# Substitutions in a minibinder for the Mycoplasma ATP synthase F1 gamma subunit

Target, the gamma subunit: MSSGLVAISRKIKDMESILKISEALQLISSTKLKNYRDMREKGRDYVEGIKFLFRSFYSSYEHDYKVSNAKFVYIGEGGEKLSLWVVIGTDLALCGRFNAQIIDYLVKNFPLDGFLVVFGKKLFNLLKGYPALKERIIEIYPSEIKSADLVESLEVVAKFVLKEYITRGCYHLNLVHHKVGRELRNFSILPFTKDYFGRARTGIRYDTHYHRFDNSESIIELFPAYFERTILVALIESKISEHSQRRELMNNAVKAAEEKLAEYKIVYQKMRQANITQEITEITSALKLNMGG

Starting binder, 82 residues: GYDEFYRRDPSFRREAERIRRRARELRRQGYRAEQVLEEGYKMALRYLERRRRAGASREEIRMIRLLFLVLLWRILKALFGF

A model of the two together, with the target as the first chain:
Amino acid sequence: MSSGLVAISRKIKDMESILKISEALQLISSTKLKNYRDMREKGRDYVEGIKFLFRSFYSSYEHDYKVSNAKFVYIGEGGEKLSLWVVIGTDLALCGRFNAQIIDYLVKNFPLDGFLVVFGKKLFNLLKGYPALKERIIEIYPSEIKSADLVESLEVVAKFVLKEYITRGCYHLNLVHHKVGRELRNFSILPFTKDYFGRARTGIRYDTHYHRFDNSESIIELFPAYFERTILVALIESKISEHSQRRELMNNAVKAAEEKLAEYKIVYQKMRQANITQEITEITSALKLNMGG
Amino acid sequence: GYDEFYRRDPSFRREAERIRRRARELRRQGYRAEQVLEEGYKMALRYLERRRRAGASREEIRMIRLLFLVLLWRILKALFGF
């Protein structure tokens, strides 16, 4: 086999390997995406149930939201408003600019006297290149959590985050994550606003009566559950976005590899044919020389 | 907390069990979590009014309302959990 045929044959084998790897990663992403979409469907009723409980046990009066904030939020003596941000990245690579978009957002918008809680080993590893942000990280969690452990794990995370928020005297509590539509969201969880607690839409006539007598202590009991639910929804949406982007990236890699492989195979066949033709010409020339001669 | 009061107070225990039975019935009928919890919440509110009329203090009503939150939360986990 000529050196040209050997070189192109190696390129074909290399490209076939790249194609196999890309196809395997595409299948893995498709499987995980299906699983997270299924989890979202199964959890929809659960999530709406928590929202109902949260809204039903809160008052919509302006007094109650101010009293509720006084129990959670803190303003320092100099007017300082410290922030705690929970940021949801990935454990795995090969999801395009997913983690890079998060880092770009943090560089531009994160207050450097604040605190970070990070989901995702890959995001954390990338943050090592940003010392000002890295030094603000107070805890790291995996973003890949088994469905059987999901609710219990996030209850633990929610309790830790709320303890740190209060203990460190924070004012802002934010959640940064990719939505299902691949947009990055910064959700401000605390402080509460007037519109956040809007009057519950209901035909239940007793609600108005209890709203008058209710006080903000029920918020202390309900808010951890609401916060856990908020992280749960954000994590599931983030995982759907992550695997959707990974599947798309791998699909593009498969198509590019198939195109290149087809090109190499054509070149290989042309070179093989030319080599055969040259060998026949050399034999024919050798025969003419002997007969002439 | 919830478990102690549940053991101690027969009136609350009876209402909690009525709410659980109604929730299971609605779940079997295919109602969504929010619909099931709304019915339980309505039952809880009617019970709280009965207890208020029977002389329960404002603080006691507030406490029992929080216990109904725990109850409805447990029902949600049991019937609609992942």

The site centres on a target helix bearing Asp45, Tyr46, Gly49, Phe52, Leu53, Ser56 and Phe57. Nearby are a target loop carrying Ile204, Tyr206, Tyr210 and Phe213, and a helical stretch carrying Ser218, Leu222 and Leu232. The binder meets this largely hydrophobic surface with its third and fourth helices.

All structures and binding effects here are computed, not measured. Each candidate is made from, and compared with, the best design so far, called the parent.

## p.Ala33Leu + p.Glu34Asp + p.Arg65Val + p.Leu69Ile

Is this combination expected to enhance or reduce affinity?

Result: It is expected to reduce it greatly, so the parent stays. In the parent, binder Ala33 and Glu34 rest on target Asp45 and Phe52. Binder Arg65 hydrogen-bonds to the backbone of target Ser56 and Phe57, beside the hydrophobic contacts of binder Leu69. Valine cannot make those bonds, and beta-branched residues suit helices poorly, but no reliable pose emerges to show which change matters.

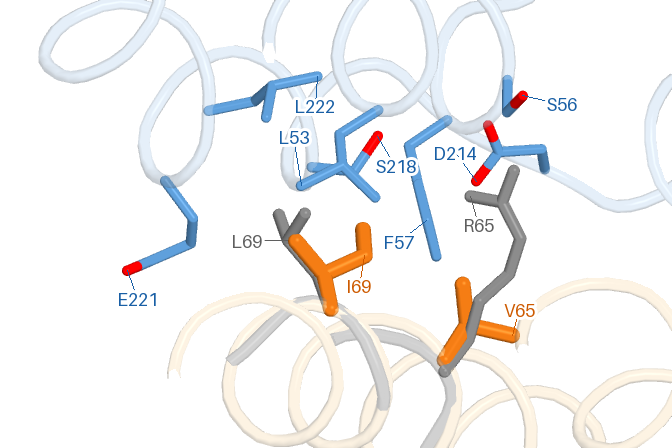
Binder p.Leu69Ile and p.Arg65Val, laid onto the parent's pose near target Leu53, Ser56, Phe57 and Asp214, with old side chains gray, new ones orange and target residues blue. These views use one predicted model apiece and draw its polar contacts as dashes; the text counts only contacts that most of the models share.

## p.Leu37Gly + p.Leu45Val + p.Leu48Phe + p.Arg52Gly

Is this candidate better, worse or tied?

Result: Far worse, by prediction, and it is dropped. The parent's Leu37 covers target Gly49, Phe52 and Leu53, its Leu45 and Leu48 meet target Tyr210, and its Arg52 has no lasting contact. The candidate cannot be placed with confidence. Lost hydrophobic cover and two helix-loosening glycines are plausible causes.

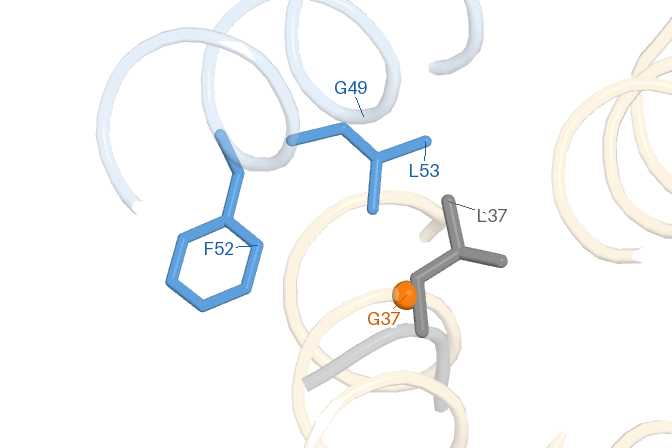
Binder p.Leu37Gly beside target Gly49, Phe52 and Leu53.

## p.Arg32Gln + p.Lys42Ile + p.Arg46Val + p.Leu48Phe

Would this candidate be preferred over the parent?

Result: No, the parent is predicted to bind far better and stays. Glutamine lacks the charge that pairs binder Arg32 with target Asp45. Binder Lys42 and Leu48 originally lean on target Ile204 and Tyr210, while binder Arg46 has no steady partner. With no dependable pose, the effects cannot be separated.

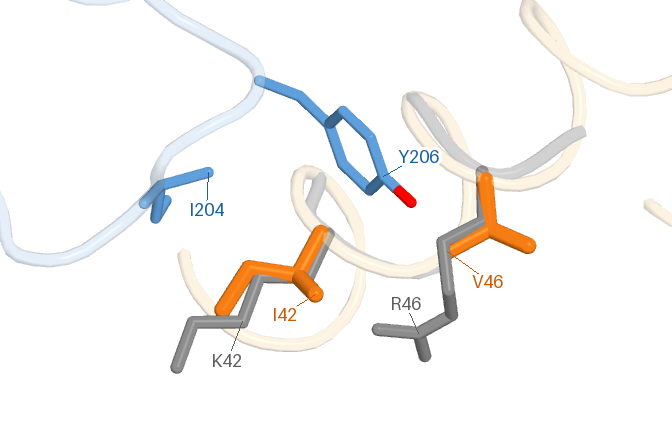
Binder p.Lys42Ile and p.Arg46Val, laid onto the parent's pose near target Ile204 and Tyr206.

## p.Phe82Tyr

What verdict does p.Phe82Tyr earn?

Result: Neutral; predicted binding is about flat, and the parent stays. Phe82, at the binder's tail, touches target Gly43 and Leu232. Tyrosine keeps both, reaches target Lys42 and Val151, and hydrogen-bonds to the backbone of target Met39 and Gly43. The cost of stripping water from its hydroxyl, or rearranged packing around target Phe57, may offset these gains.

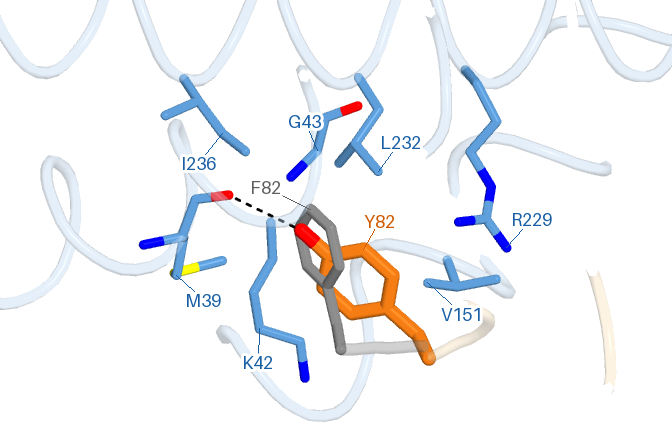
Binder p.Phe82Tyr among target Met39, Lys42, Gly43, Val151 and Leu232.

## p.Arg32His + p.Glu34Asp + p.Arg65Ala + p.Leu76Val

Should we expect these substitutions to improve the binder?

Result: No, expect a steep decline; none is kept. The parent's Arg32 and Arg65 form salt bridges with target Asp45 and Asp214. Its Glu34 touches target Phe52, and its Leu76 lies over target Tyr46, Gly49 and Ile50. Every replacement is shorter and may fall out of reach, though no trustworthy pose confirms this.

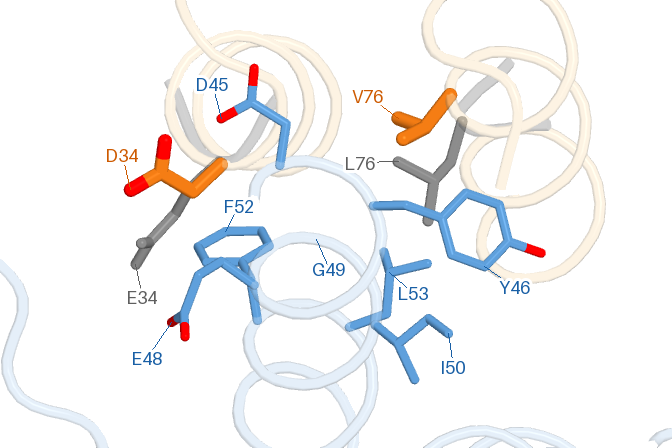
Binder p.Glu34Asp and p.Leu76Val, laid onto the parent's pose near target Tyr46, Glu48, Gly49, Ile50 and Phe52.

## p.Tyr41His + p.Leu45Asn + p.Leu48Asn + p.Arg62Asn

Is this set expected to raise or lower affinity?

Result: It is expected to lower it sharply, so the parent stays. Binder Tyr41, Leu45 and Leu48 form a stripe on helix 3 against target Phe52, Phe57, Tyr206 and Tyr210, while binder Arg62 only grazes target Asn215. More polar residues probably suit those aromatic rings poorly, although the candidate's placement is uncertain.

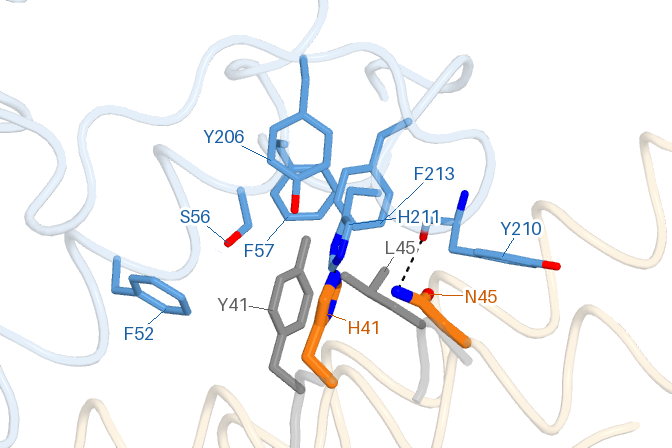
Binder p.Tyr41His and p.Leu45Asn near target Phe52, Ser56, Phe57, Tyr206 and Tyr210.

## p.Lys77Ile

Which tag fits p.Lys77Ile: better, worse or tie?

Result: A predicted tie, and lysine stays. Binder Lys77, on helix 4, rests against target Tyr46, which isoleucine merely brushes. Binder Leu66 also loses touch with target Ser218. Neither contact seems to contribute much.

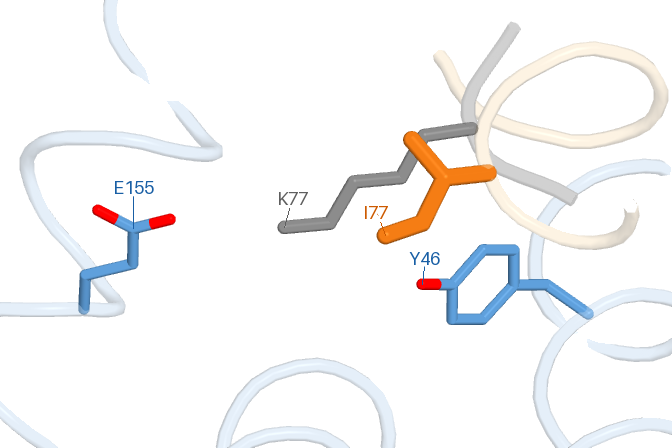
Binder p.Lys77Ile near target Tyr46 and Glu155.

## p.Tyr41Met

Would p.Tyr41Met be preferred for engaging the target?

Result: No, the parent binds far better in the model and is kept. Binder Tyr41 sits against target Phe52, Ser56 and Phe57 and hydrogen-bonds to the Ser56 backbone. Methionine touches target Phe57 and Tyr206 but gives up Phe52 and Ser56, and binder Lys77 leaves target Tyr46. A flexible chain apparently cannot replace the ring in this aromatic patch.

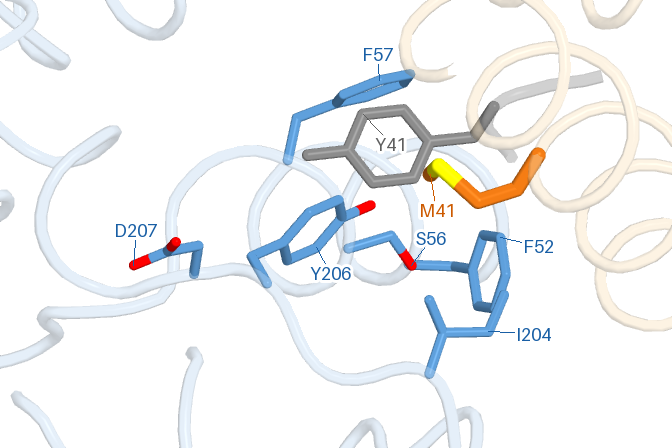
Binder p.Tyr41Met beside target Phe52, Ser56, Phe57 and Tyr206.

## p.Arg32Gln + p.Leu48Gly + p.Arg65Gln + p.Leu72Ala

What is the verdict on this combination?

Result: Unfavourable; computed binding falls steeply, and it is discarded. Both binder arginines lose the charge behind their salt bridges. Binder Leu48 and Leu72 lose the bulk that covers target Tyr210, Leu53 and Phe57. Any of these losses could contribute, and no convincing pose remains to examine.

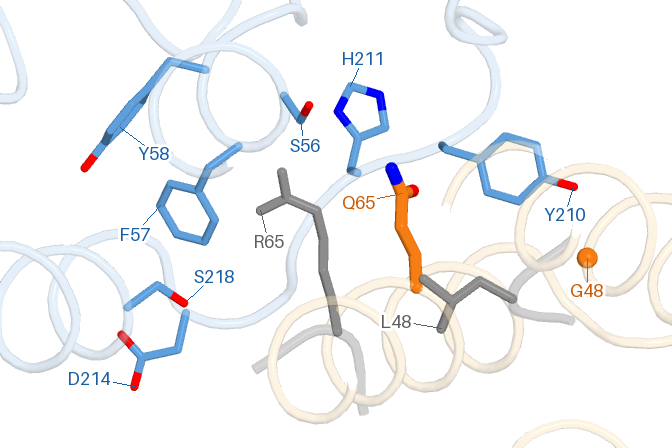
Binder p.Arg65Gln and p.Leu48Gly near target Ser56, Phe57, Tyr210 and Asp214.

## p.Arg65Tyr

If we introduce p.Arg65Tyr, should the binder improve?

Result: Yes, improvement is expected, and this becomes the parent. On binder helix 4, tyrosine keeps arginine's hydrogen bond to the target Ser56 backbone. It trades contact with target Phe57 and the Asp214 salt bridge for packing against target Tyr210. A rigid ring with a hydrogen-bonding tip may suit these aromatic surroundings better than a flexible charge. Among other shifts, binder Leu66 reaches target Phe57, while binder Tyr41 loses that contact and its bond to target Ser56.

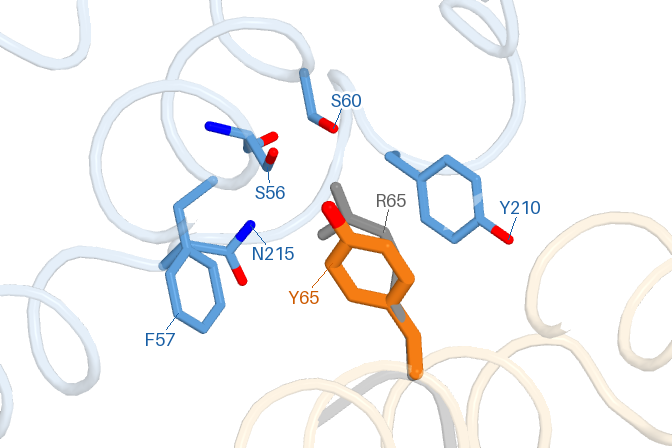
Binder p.Arg65Tyr, with the old binder laid onto the new pose, near target Ser56, Phe57 and Tyr210.

## p.Leu69Phe

What does p.Leu69Phe do to the interaction?

Result: Nothing notable; the modelled interaction holds, and the parent stays. Binder Leu69, on helix 4, now touches only target Phe57, whereas phenylalanine also reaches target Ser218 and Leu222. Binder Tyr41 regains its lost contacts, while binder Leu66 leaves target Phe57. The ring fits, but the contacts do not explain why it brings no gain.

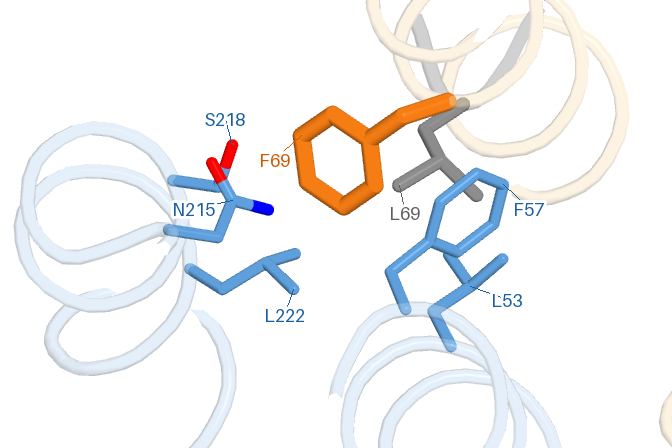
Binder p.Leu69Phe among target Leu53, Phe57, Ser218 and Leu222.

## p.Glu38Asp + p.Leu45Asn + p.Arg62Met + p.Leu72Gln

Are these substitutions expected to enhance or reduce affinity?

Result: They are expected to reduce it heavily and are dropped. In the parent, binder Glu38, Leu45, Arg62 and Leu72 lie against target Phe52, Tyr210, Phe213 and Leu53, respectively. Turning two leucines into polar amides plausibly weakens hydrophobic packing, but the candidate has no clear pose, and no substitution is isolated.

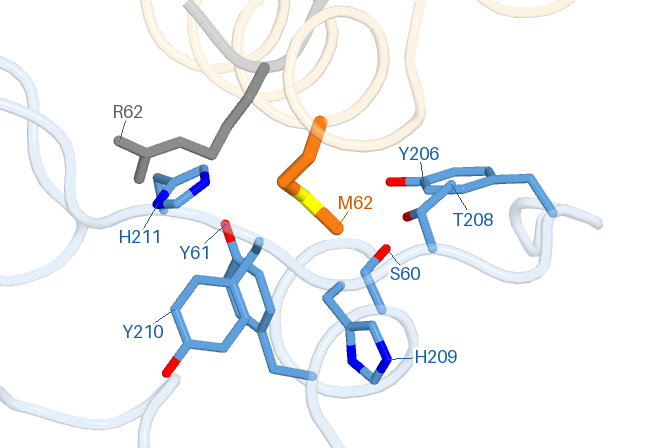
Binder p.Arg62Met near target Tyr206, His209, Tyr210 and His211.

## p.Leu69Trp

Is p.Leu69Trp better, worse or a tie?

Result: Much worse in the prediction, so the parent stays. Tryptophan adds target Leu53 and Ser56 to leucine's contact with Phe57, but the binder shifts, and its Arg32 loses both packing and the salt bridge with target Asp45. Since phenylalanine is tolerated, the larger indole probably exceeds the available room.

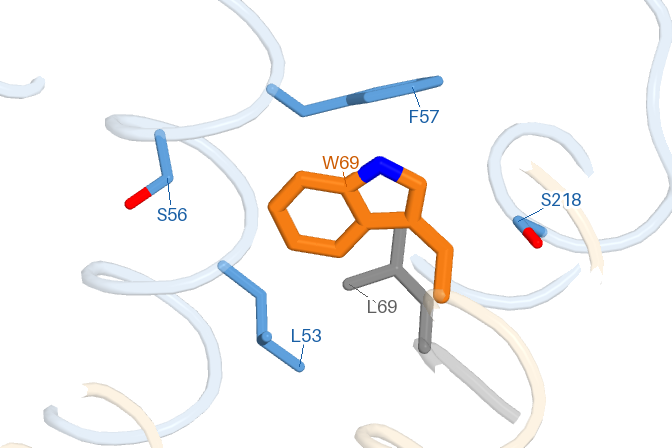
Binder p.Leu69Trp beside target Leu53, Ser56, Phe57 and Ser218.

## p.Gln29Lys + p.Ala33Ser + p.Leu69Phe + p.Phe82Met

Would this candidate be preferred over the parent?

Result: Yes, it is predicted to bind better and becomes the parent. Binder Ser33 keeps alanine's contacts with target Asp45 and adds hydrogen bonds to that side chain and to the backbone of target Asp45 and Gly49. Binder Phe69 again reaches target Ser218 and Leu222, and binder Tyr41 recovers its bond to target Ser56. Binder Met82 retains target Met39, Lys42 and Leu232 but gives up Gly43, Val151 and Ile236. Binder position 29, on helix 2, makes no lasting contact either way.

Serine's bonds are an attractive explanation but are never tested alone. Since p.Leu69Phe by itself ties, the gain seems to need at least one of the other substitutions.

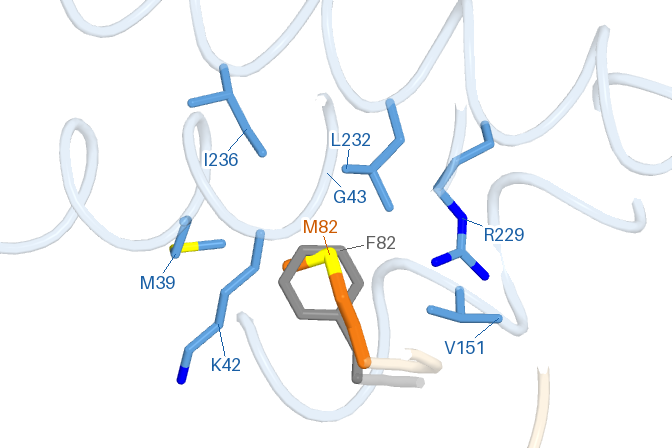
Binder p.Phe82Met near target Met39, Lys42, Gly43 and Leu232.

## What does this target want from a binder?

The best design carries p.Gln29Lys + p.Ala33Ser + p.Arg65Tyr + p.Leu69Phe + p.Phe82Met. Its interface is confidently modelled, and it is predicted to bind far better than the starting binder.

Its sequence: GYDEFYRRDPSFRREAERIRRRARELRRKGYRSEQVLEEGYKMALRYLERRRRAGASREEIRMIYLLFFVLLWRILKALFGM

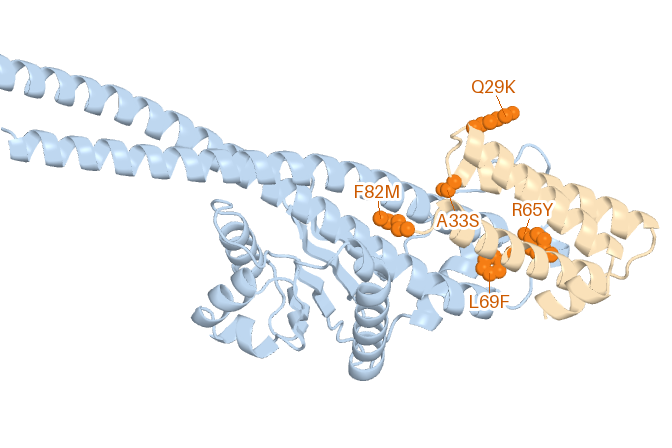
The whole final complex, with the target pale blue, the binder pale orange and side chains that differ from the start as orange spheres.

The predictions favor a hydrophobic face over target Phe52, Leu53 and Phe57, with binder tyrosines at 41 and 65 that combine ring packing with hydrogen bonds to the target Ser56 backbone. Single substitutions support both tyrosines. Binder leucines 37, 45, 48, 72 and 76 extend this face, though their support comes only from combined changes.

Binder position 69 accepts leucine or phenylalanine. At the edges, a small hydrogen-bonding residue at binder position 33 appears to suit target Asp45, while binder positions 77 and 82 tolerate the changes tried.

The predictions disfavor methionine at 41, tryptophan at 69, and sets of substitutions that shrink the interface leucines or make them polar. Extra contacts alone do not ensure better predicted binding, especially when added bulk displaces the binder.